The surface that the binder covered on its target, a thioredoxin-dependent peroxiredoxin from Pseudomonadota, ran from a group of helices and their adjoining loops across to a set of strands. The binder was a three-helix minibinder of 82 residues. All structures and binding effects described here were computed, and none was measured.

Target sequence: MTQLPNFLVTTVEADTSRHTTAQPQFIQRQINLQDYAKQSDKGLIVYFYPKDNSSGCSVQAQDFSQHLTQLQQLGYQVIGVSRDSVKSHEKFITNKQITFPLVSDTDEQLCQYFGIIAEKKLYGKVSLGVVRSTLIFDNTGKLVYEMRNVRAKGHMDKLLAVLPTL

Starting binder sequence: NYEIEKFIIILIILERRFKILDKMYDEAKAQGADPKIIALISKQVDITQEQINSATLILEEEMKKDGKYTEDDLWNILIAVQ

Computed backbone of the complex, before any changes:
């Protein structure tokens, strides 16, 4: 059965403990996702997206932020993952007012671990990109549900429908 | 760089198409349209979104190969085409 990995990942999140109008603050951590899942009542939602600041990824991040309290009431914490840098994540968090942590997976260690990178071809060019996916783990770090190749718009409705069944 | 300019233009076109399709989806849902029509629009949104993702990755790779662009340059392009 698929488990959350034992290696550390770099996360970035907004520091809401003290606000200034001109200088947003961030918390950068090295965390073990299994330990992070243990802090939840039921589990951890890990969603993977291709790129900070793209229109689809912005919609998805805002949906998760708007529903974060509801997901936490269902017993789940949320973490987002992309291959973008910490600096990119800081701008994305500020621009879209993201309220949960983002993993900076610049070396693709986490994306490769879950096999969510695929070949993409457009106008004769080929690249390797993140397949938009949502993986749901229980609080022991075991994968209990997965949604691969998902659409950003409407995804929250599908997620909210499945979570009570887990 | 011709490839960079090409994929910026592709992104402009795709982002405009995405806005139109996304608006069509919202209007169809609000009007209680036939679920089959909503699914058709949703499929086109998905295809366009995937094309945007692919074009963005290709643009980033071309900008890295060129060597004259920073992460801030990509960020600013992505804002400008939206």
């Amino acid at each position: 059965m698929t488990q959350l990995p034992n290696f550390l990942v770099t996360t970035v999140e907004a520091d809401t403990s003290r606000h200034t109008t001109a200088q947003p603050q961030f918390i950068q951590r090295q965390i073990n996702l299994q330990d992070y899942a243990k802090q939840s009542d039921k589990g951890l939602i890990v969603y993977f997206y291709p790129k900070d600041n793209s229109s689809g990824c912005s919609v998805q991040a805002q949906d998760f932020s708007q529903h974060l309290t509801q997901l936490q009431q269902l017993g789940y914490q949320v973490i987002g993952v992309s291959r973008d840098s910490v600096k990119s994540h800081e701008k994305f968090i500020t621009n879209k007012q993201i309220t949960f942590p983002l993993v900076s997976d610049t070396d693709e260690q986490l994306c490769q671990y879950f096999g969510i990178i695929a070949e993409k071809k457009l106008y004769g060019k080929v690249s390797l990109g993140v397949v938009r996916s949502t993986l749901i783990f229980d609080n022991t770090g075991k994968l209990v549900y997965e949604m691969r190749n998902v659409r950003a718009k409407g995804h929250m409705d599908k997620l909210l429908a499945v979570l009570p069944t887990l | 760089n011709y490839e960079i300019e090409k994929f910026i233009i592709i992104l402009i076109i795709l982002e405009r198409r995405f806005k139109i399709l996304d608006k069509m989806y919202d209007e169809a849902k609000a009007q209680g349209a036939d679920p089959k029509i909503i699914a058709l629009i949703s499929k086109q949104v998905d295809i366009t979104q995937e094309q945007i993702n692919s074009a963005t990755l290709i643009l980033e790779e071309e900008m890295k190969k060129d060597g004259k662009y920073t992460e801030d340059d990509l960020w600013n392009i992505l804002i400008a085409v939206q």

In each trial, a variant was ranked against the baseline, the best design up to that point.

The first trial made the change I79L in the binder's third helix, where Ile79 only grazed the target's Asn53 and Asn95. The variant was predicted to bind about as tightly as the baseline and was not kept. Leu79 brushed target Asn53 alone, and binder Trp75 gained a backbone hydrogen bond with that residue, apparently to little effect.

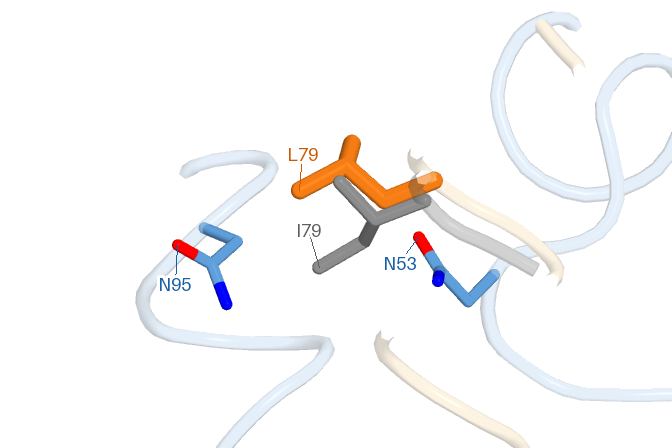
The I79L change beside target Asn53 and Asn95, with the old side chain in gray, the new one in orange and target residues in blue. These views use one predicted model apiece and draw its polar contacts as dashes; the description keeps to bonds found in a majority of the models.

In the first helix, D26W replaced an aspartate that formed a salt bridge with target Lys153. The resulting binder matched the baseline in the predictions and was set aside. Trp26 hardly reached the lysine, while binder Glu61 gained a hydrogen bond to target Ser127. Either the salt bridge contributed little or the new bond offset its loss.

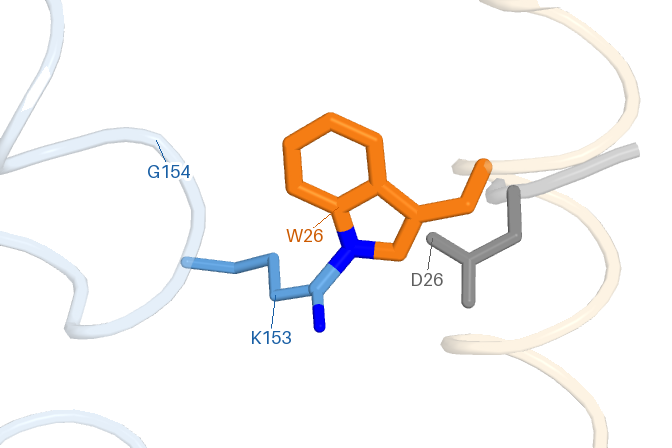
The D26W change with target Lys153 and Gly154.

The third trial combined V45L and Q49E in the second helix. Val45 had no lasting contact with the target, and Gln49 rested against target Gly56. There was reason to expect stronger binding from the pair, and it was carried forward. Leu45 reached target Lys153, while Glu49 stayed against Gly56 and added a salt bridge to target Arg132. Both the added packing and the charge pairing could have helped, and the trial did not separate them.

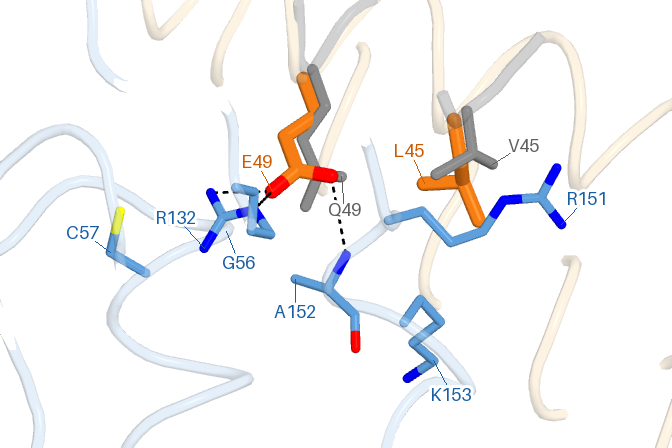
The V45L and Q49E changes among target Gly56, Cys57, Arg132, Arg151, Ala152 and Lys153.

The E61M change altered a second-helix glutamate that lightly touched target Val126 and Ser127. This variant kept its predicted affinity, and the baseline stood. Met61 made the same faint contacts, and binder Phe7 lost its packing against target Tyr123. The position seemed too peripheral to reward a hydrophobic side chain.

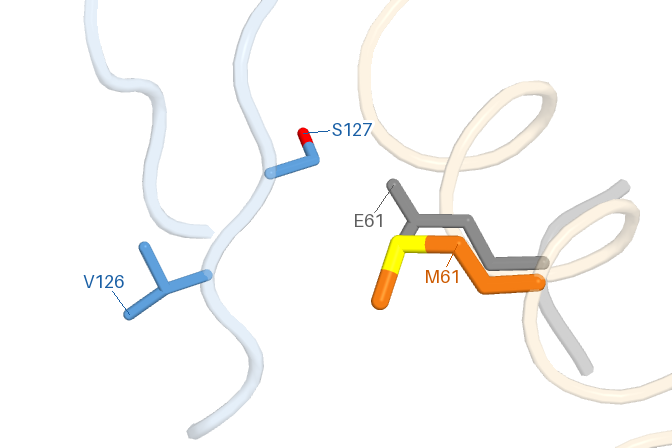
The E61M change beside target Val126 and Ser127.

The fifth trial introduced I10E and I58Q. Ile10, in the first helix, lay against target Tyr123, and Ile58, in the second, against target Lys125. Binding was predicted to be far looser than for the baseline, and both changes were dropped. Glu10 scarcely met Tyr123, and Gln58 held no stable contact. Binder Phe7 also lost its packing with both target residues, as did binder Glu3 with Lys125. The polar side chains probably disrupted a shared hydrophobic patch, although neither could be blamed alone.

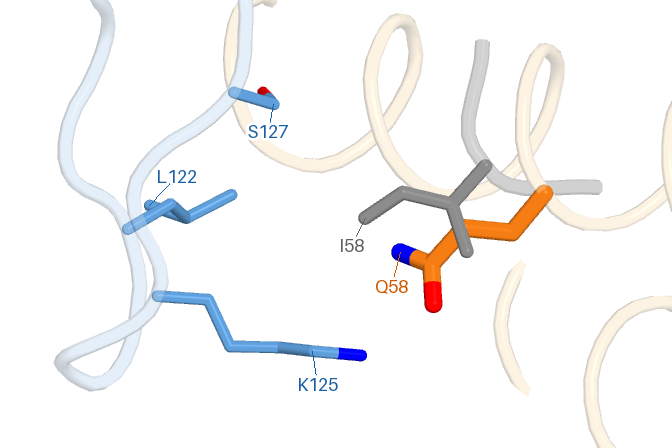
The I58Q change with target Leu122, Lys125 and Ser127.

Next, E15R and Y25I were made together in the first helix, where Glu15 hydrogen-bonded to target Ser55 and Tyr25 leaned on target Lys153. The modelled binder underperformed the baseline and was discarded. Arg15 lost the hydrogen bond and only skimmed target Asn53, Ser54 and Ser55, whereas Ile25 still met Lys153 and binder Gln82 gained a hydrogen bond to target Asn53. The contacts pointed toward position 15, but the paired changes left the cause open.

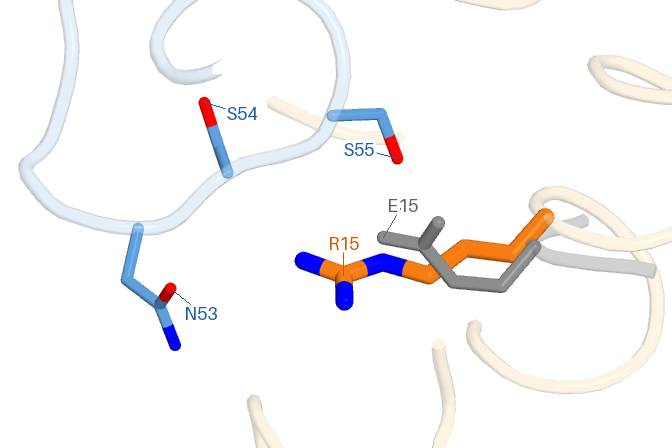
The E15R change near target Asn53, Ser54 and Ser55.

The E62D change shortened a second-helix side chain that formed a salt bridge with target Lys125. It was expected to make binding neither stronger nor weaker, and was not adopted. Asp62 preserved the bridge. Around the same lysine, binder Glu3 traded packing for a salt bridge and the like charge of binder Lys65 was no longer close; elsewhere, binder Asn53 gained a hydrogen bond to target Ser54. Either acid appeared adequate at position 62.

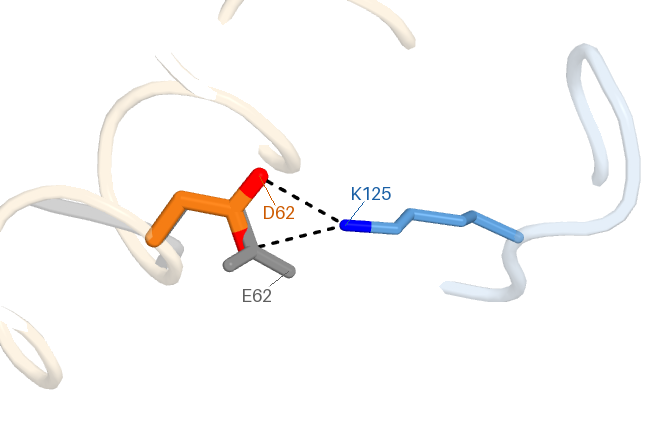
The E62D change beside target Lys125.

The eighth trial paired E60K with Q82M. Glu60, in the second helix, formed a salt bridge with target Lys51, and the terminal Gln82 hydrogen-bonded to the backbone of target Asn53. The variant lost a great deal of predicted affinity and was rejected. Lys60 found no steady partner, and Met82 lay against target Asn53 without the hydrogen bond. Reversing a charge opposite a lysine was a plausible cause, but two polar interactions had disappeared at once.

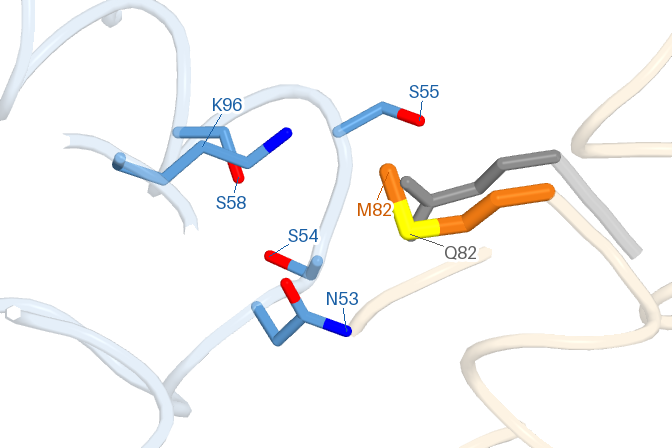
The Q82M change among target Asn53, Ser54, Ser55, Ser58 and Lys96.

The D22Y change replaced the other first-helix aspartate that formed a salt bridge with target Lys153. The calculations indicated a likely tighter binder, which became the baseline. Tyr22 packed against both Lys153 and target Val59. Binder Glu49 gained packing and Glu50 a salt bridge with target Arg151, and binder Leu57 met target Lys120, although binder Phe7 lost contact with target Tyr123. The aromatic ring may have buried enough nonpolar surface to outweigh the lost charge pair.

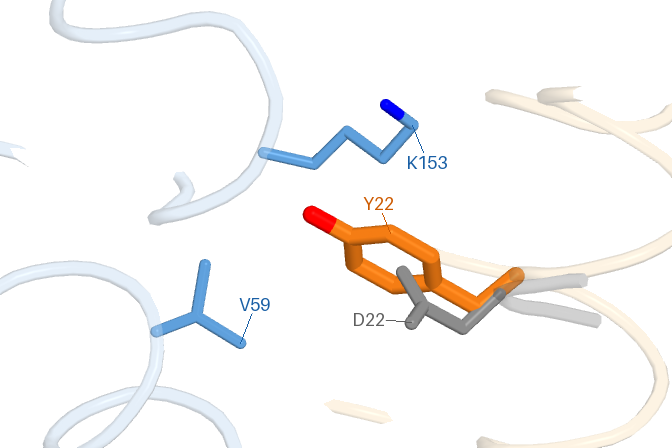
The D22Y change with target Val59 and Lys153.

In the third helix, D72N neutralised an aspartate paired with target Lys91. The binder carrying it was computed to match the baseline, so Asp72 stayed. Asn72 hydrogen-bonded to the same lysine, suggesting that a polar contact sufficed there.

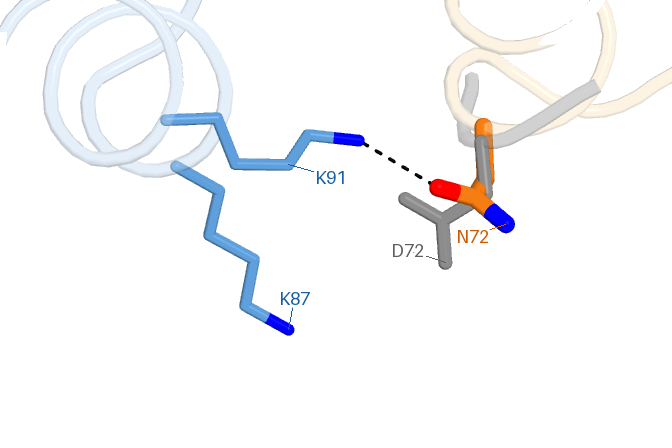
The D72N change near target Lys87 and Lys91.

The eleventh trial made E15Q alone, at the glutamate that hydrogen-bonded to target Ser55. There were grounds to expect weaker binding, and Glu15 was retained. Gln15 still bonded to the serine, so the contacts alone did not explain the decline. A charged carboxylate may have been a better acceptor than an amide, a reading that also fitted the variant containing Arg15.

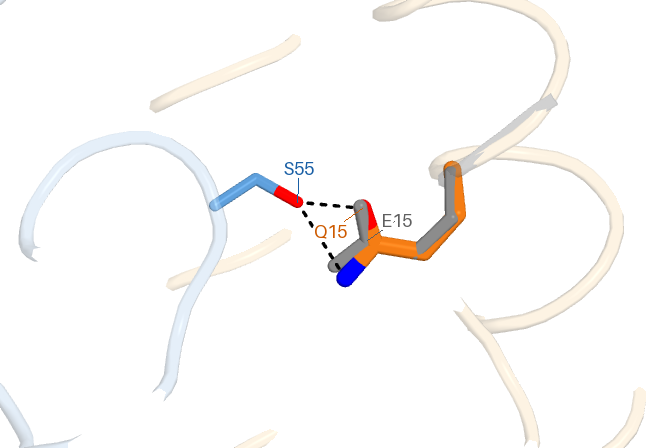
The E15Q change beside target Ser55.

The I58L change exchanged one isomer for another at a position nestled against target Leu122 and Lys125. The variant lost affinity in the model and was not kept. Leu58 touched both residues, but binder Glu3 switched from packing to a salt bridge with Lys125, and binder Glu49 lost its contact with target Gly56. The branching of isoleucine may have seated the helix better, in which case shape mattered as well as hydrophobicity.

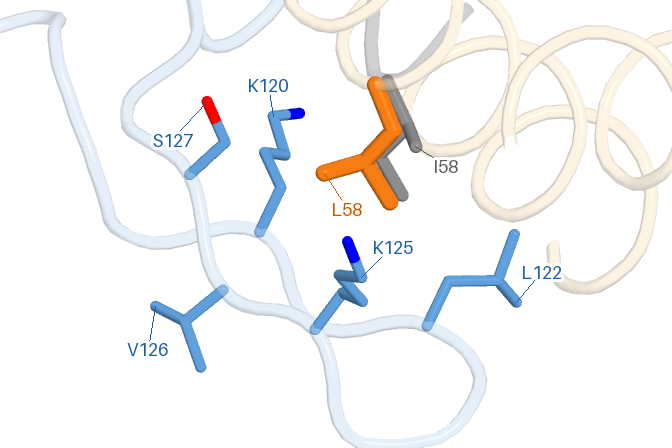
The I58L change among target Lys120, Leu122, Lys125, Val126 and Ser127.

In the second helix, N53D altered the binder's own Asn53, which sat against target Pro50. Binding was predicted to be tighter, and this variant became the baseline. Asp53 kept the proline contact and formed a salt bridge with target Arg132. Binder Glu49 added a salt bridge to target Arg151, and binder Leu57 packed against target Lys51. The likely benefit was a negative charge placed near the arginines with almost no change in shape.

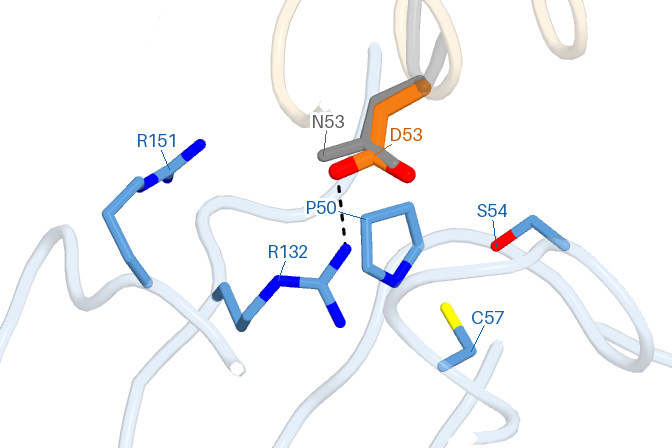
The binder's N53D change with target Pro50, Ser54, Cys57, Arg132 and Arg151.

The W75F change reduced a third-helix aromatic residue that covered target Asn53, Lys91, Phe92 and Asn95. The binder with phenylalanine equalled the baseline in predicted binding and did not replace it. Phe75 retained only the first two contacts, and binder Tyr22 lost a hydrogen bond to target Lys153. The extra reach of tryptophan apparently added little.

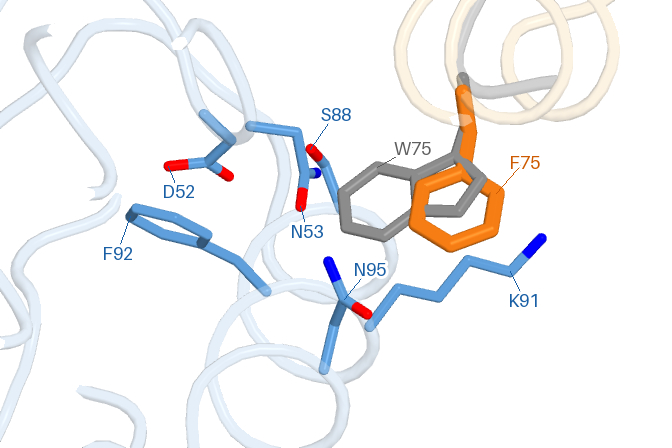
The W75F change among target Asp52, Asn53, Ser88, Lys91, Phe92 and Asn95.

The fifteenth trial applied S54E to a second-helix serine in contact with target Leu122. Neither stronger nor weaker binding was expected, and the serine remained. Glu54 lay against Leu122 and target Lys120, while binder Leu57 lost its contact with target Lys51. The new acid formed no salt bridge, which may explain the lack of benefit.

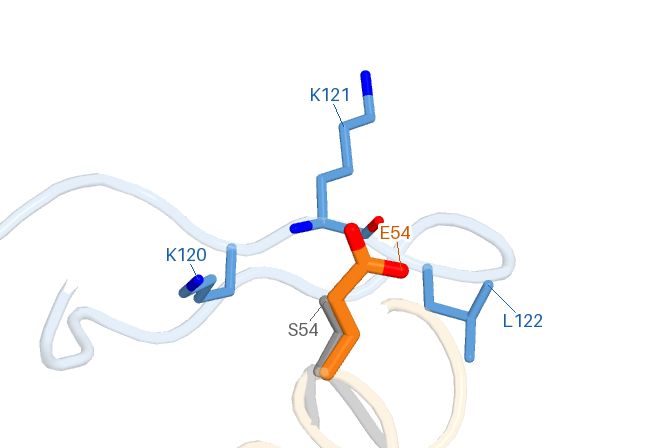
The binder's S54E change beside target Lys120, Lys121 and Leu122.

The L74K change put a positive charge in the third helix, where Leu74 had only slight contact with target Lys51. The variant held its computed affinity and was not taken further. Lys74 made no persistent target contact. Binder Leu57 lost its packing with Lys51, binder Glu71 lost its hydrogen bond to target Ser85, and binder Glu60 came near the like charge of target Asp84. The contacts did not explain why these shifts were tolerated.

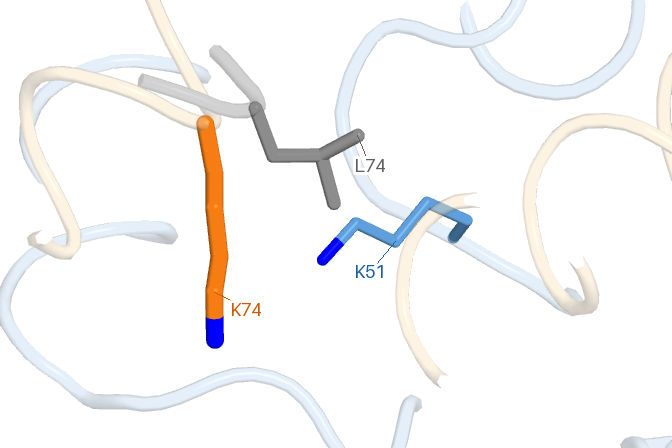
The L74K change near target Lys51.

The Y25H change replaced the first-helix tyrosine that rested on target Lys153. Predicted binding was on par with the baseline, which was retained. His25 kept the contact, and at the same lysine binder Leu45 gained packing while binder Tyr22 lost its hydrogen bond. A smaller ring seemed to serve equally well.

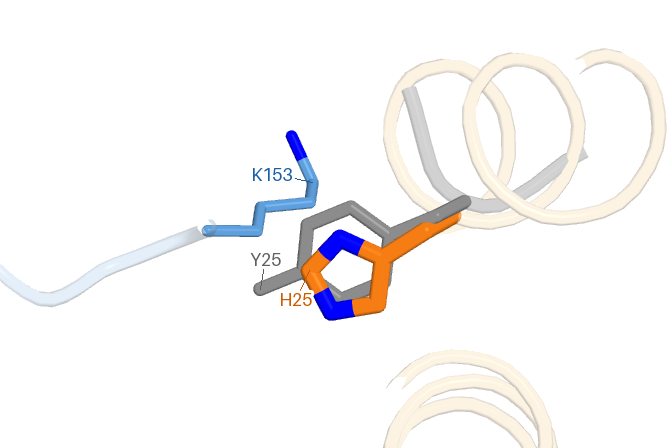
The Y25H change beside target Lys153.

The eighteenth trial repeated I79L on the current baseline, in which Ile79 still only skirted target Asn53 and Asn95. The modelled binder again matched the baseline, and the change was left out. Leu79 grazed target Asn53, binder Trp75 gained its backbone hydrogen bond as before, and binder Tyr22 lost its bond to target Lys153. The position appeared marginal in both backgrounds.

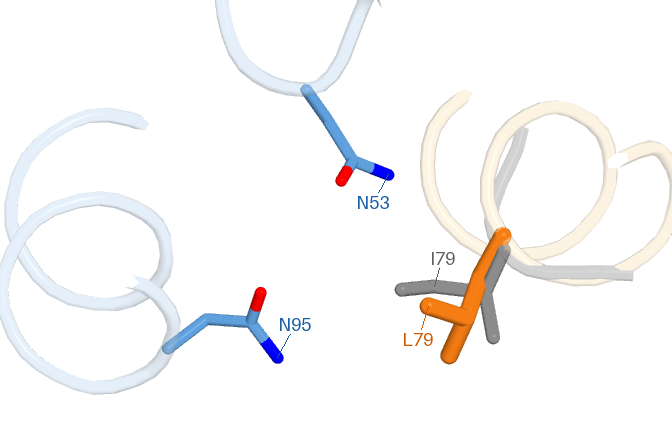
The I79L change with target Asn53 and Asn95.

The best design overall carried D22Y, V45L, Q49E and N53D. It ranked far above the starting design, and its interface was predicted with confidence.

Final binder sequence: NYEIEKFIIILIILERRFKILYKMYDEAKAQGADPKIIALISKQLDITEEQIDSATLILEEEMKKDGKYTEDDLWNILIAVQ

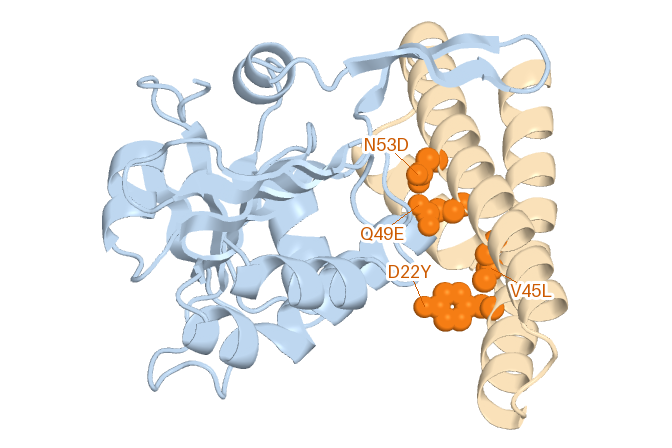
The whole final complex, with the target in pale blue, the binder in pale orange and the side chains that differ from the start as orange spheres.

Taken together, the predictions favoured acidic side chains placed where this lysine- and arginine-rich surface offered a partner. Binder Glu49 and Asp53 both paired with target Arg132, and binder Glu49 and Glu50 with target Arg151. Binder position 15 preferred glutamate to its amide opposite target Ser55. Near target Lys153 and Val59, however, tyrosine outranked aspartate at binder position 22, and against target Leu122 and Lys125, position 58 did best with isoleucine. Binder positions 25, 26, 54, 61, 62, 72, 74, 75 and 79 tolerated the single changes tried. The predictions argued against removing the charge at binder position 15 or reshaping position 58, and most strongly against making positions 10 and 58 polar together or giving up the polar contacts of Glu60 and Gln82 at once.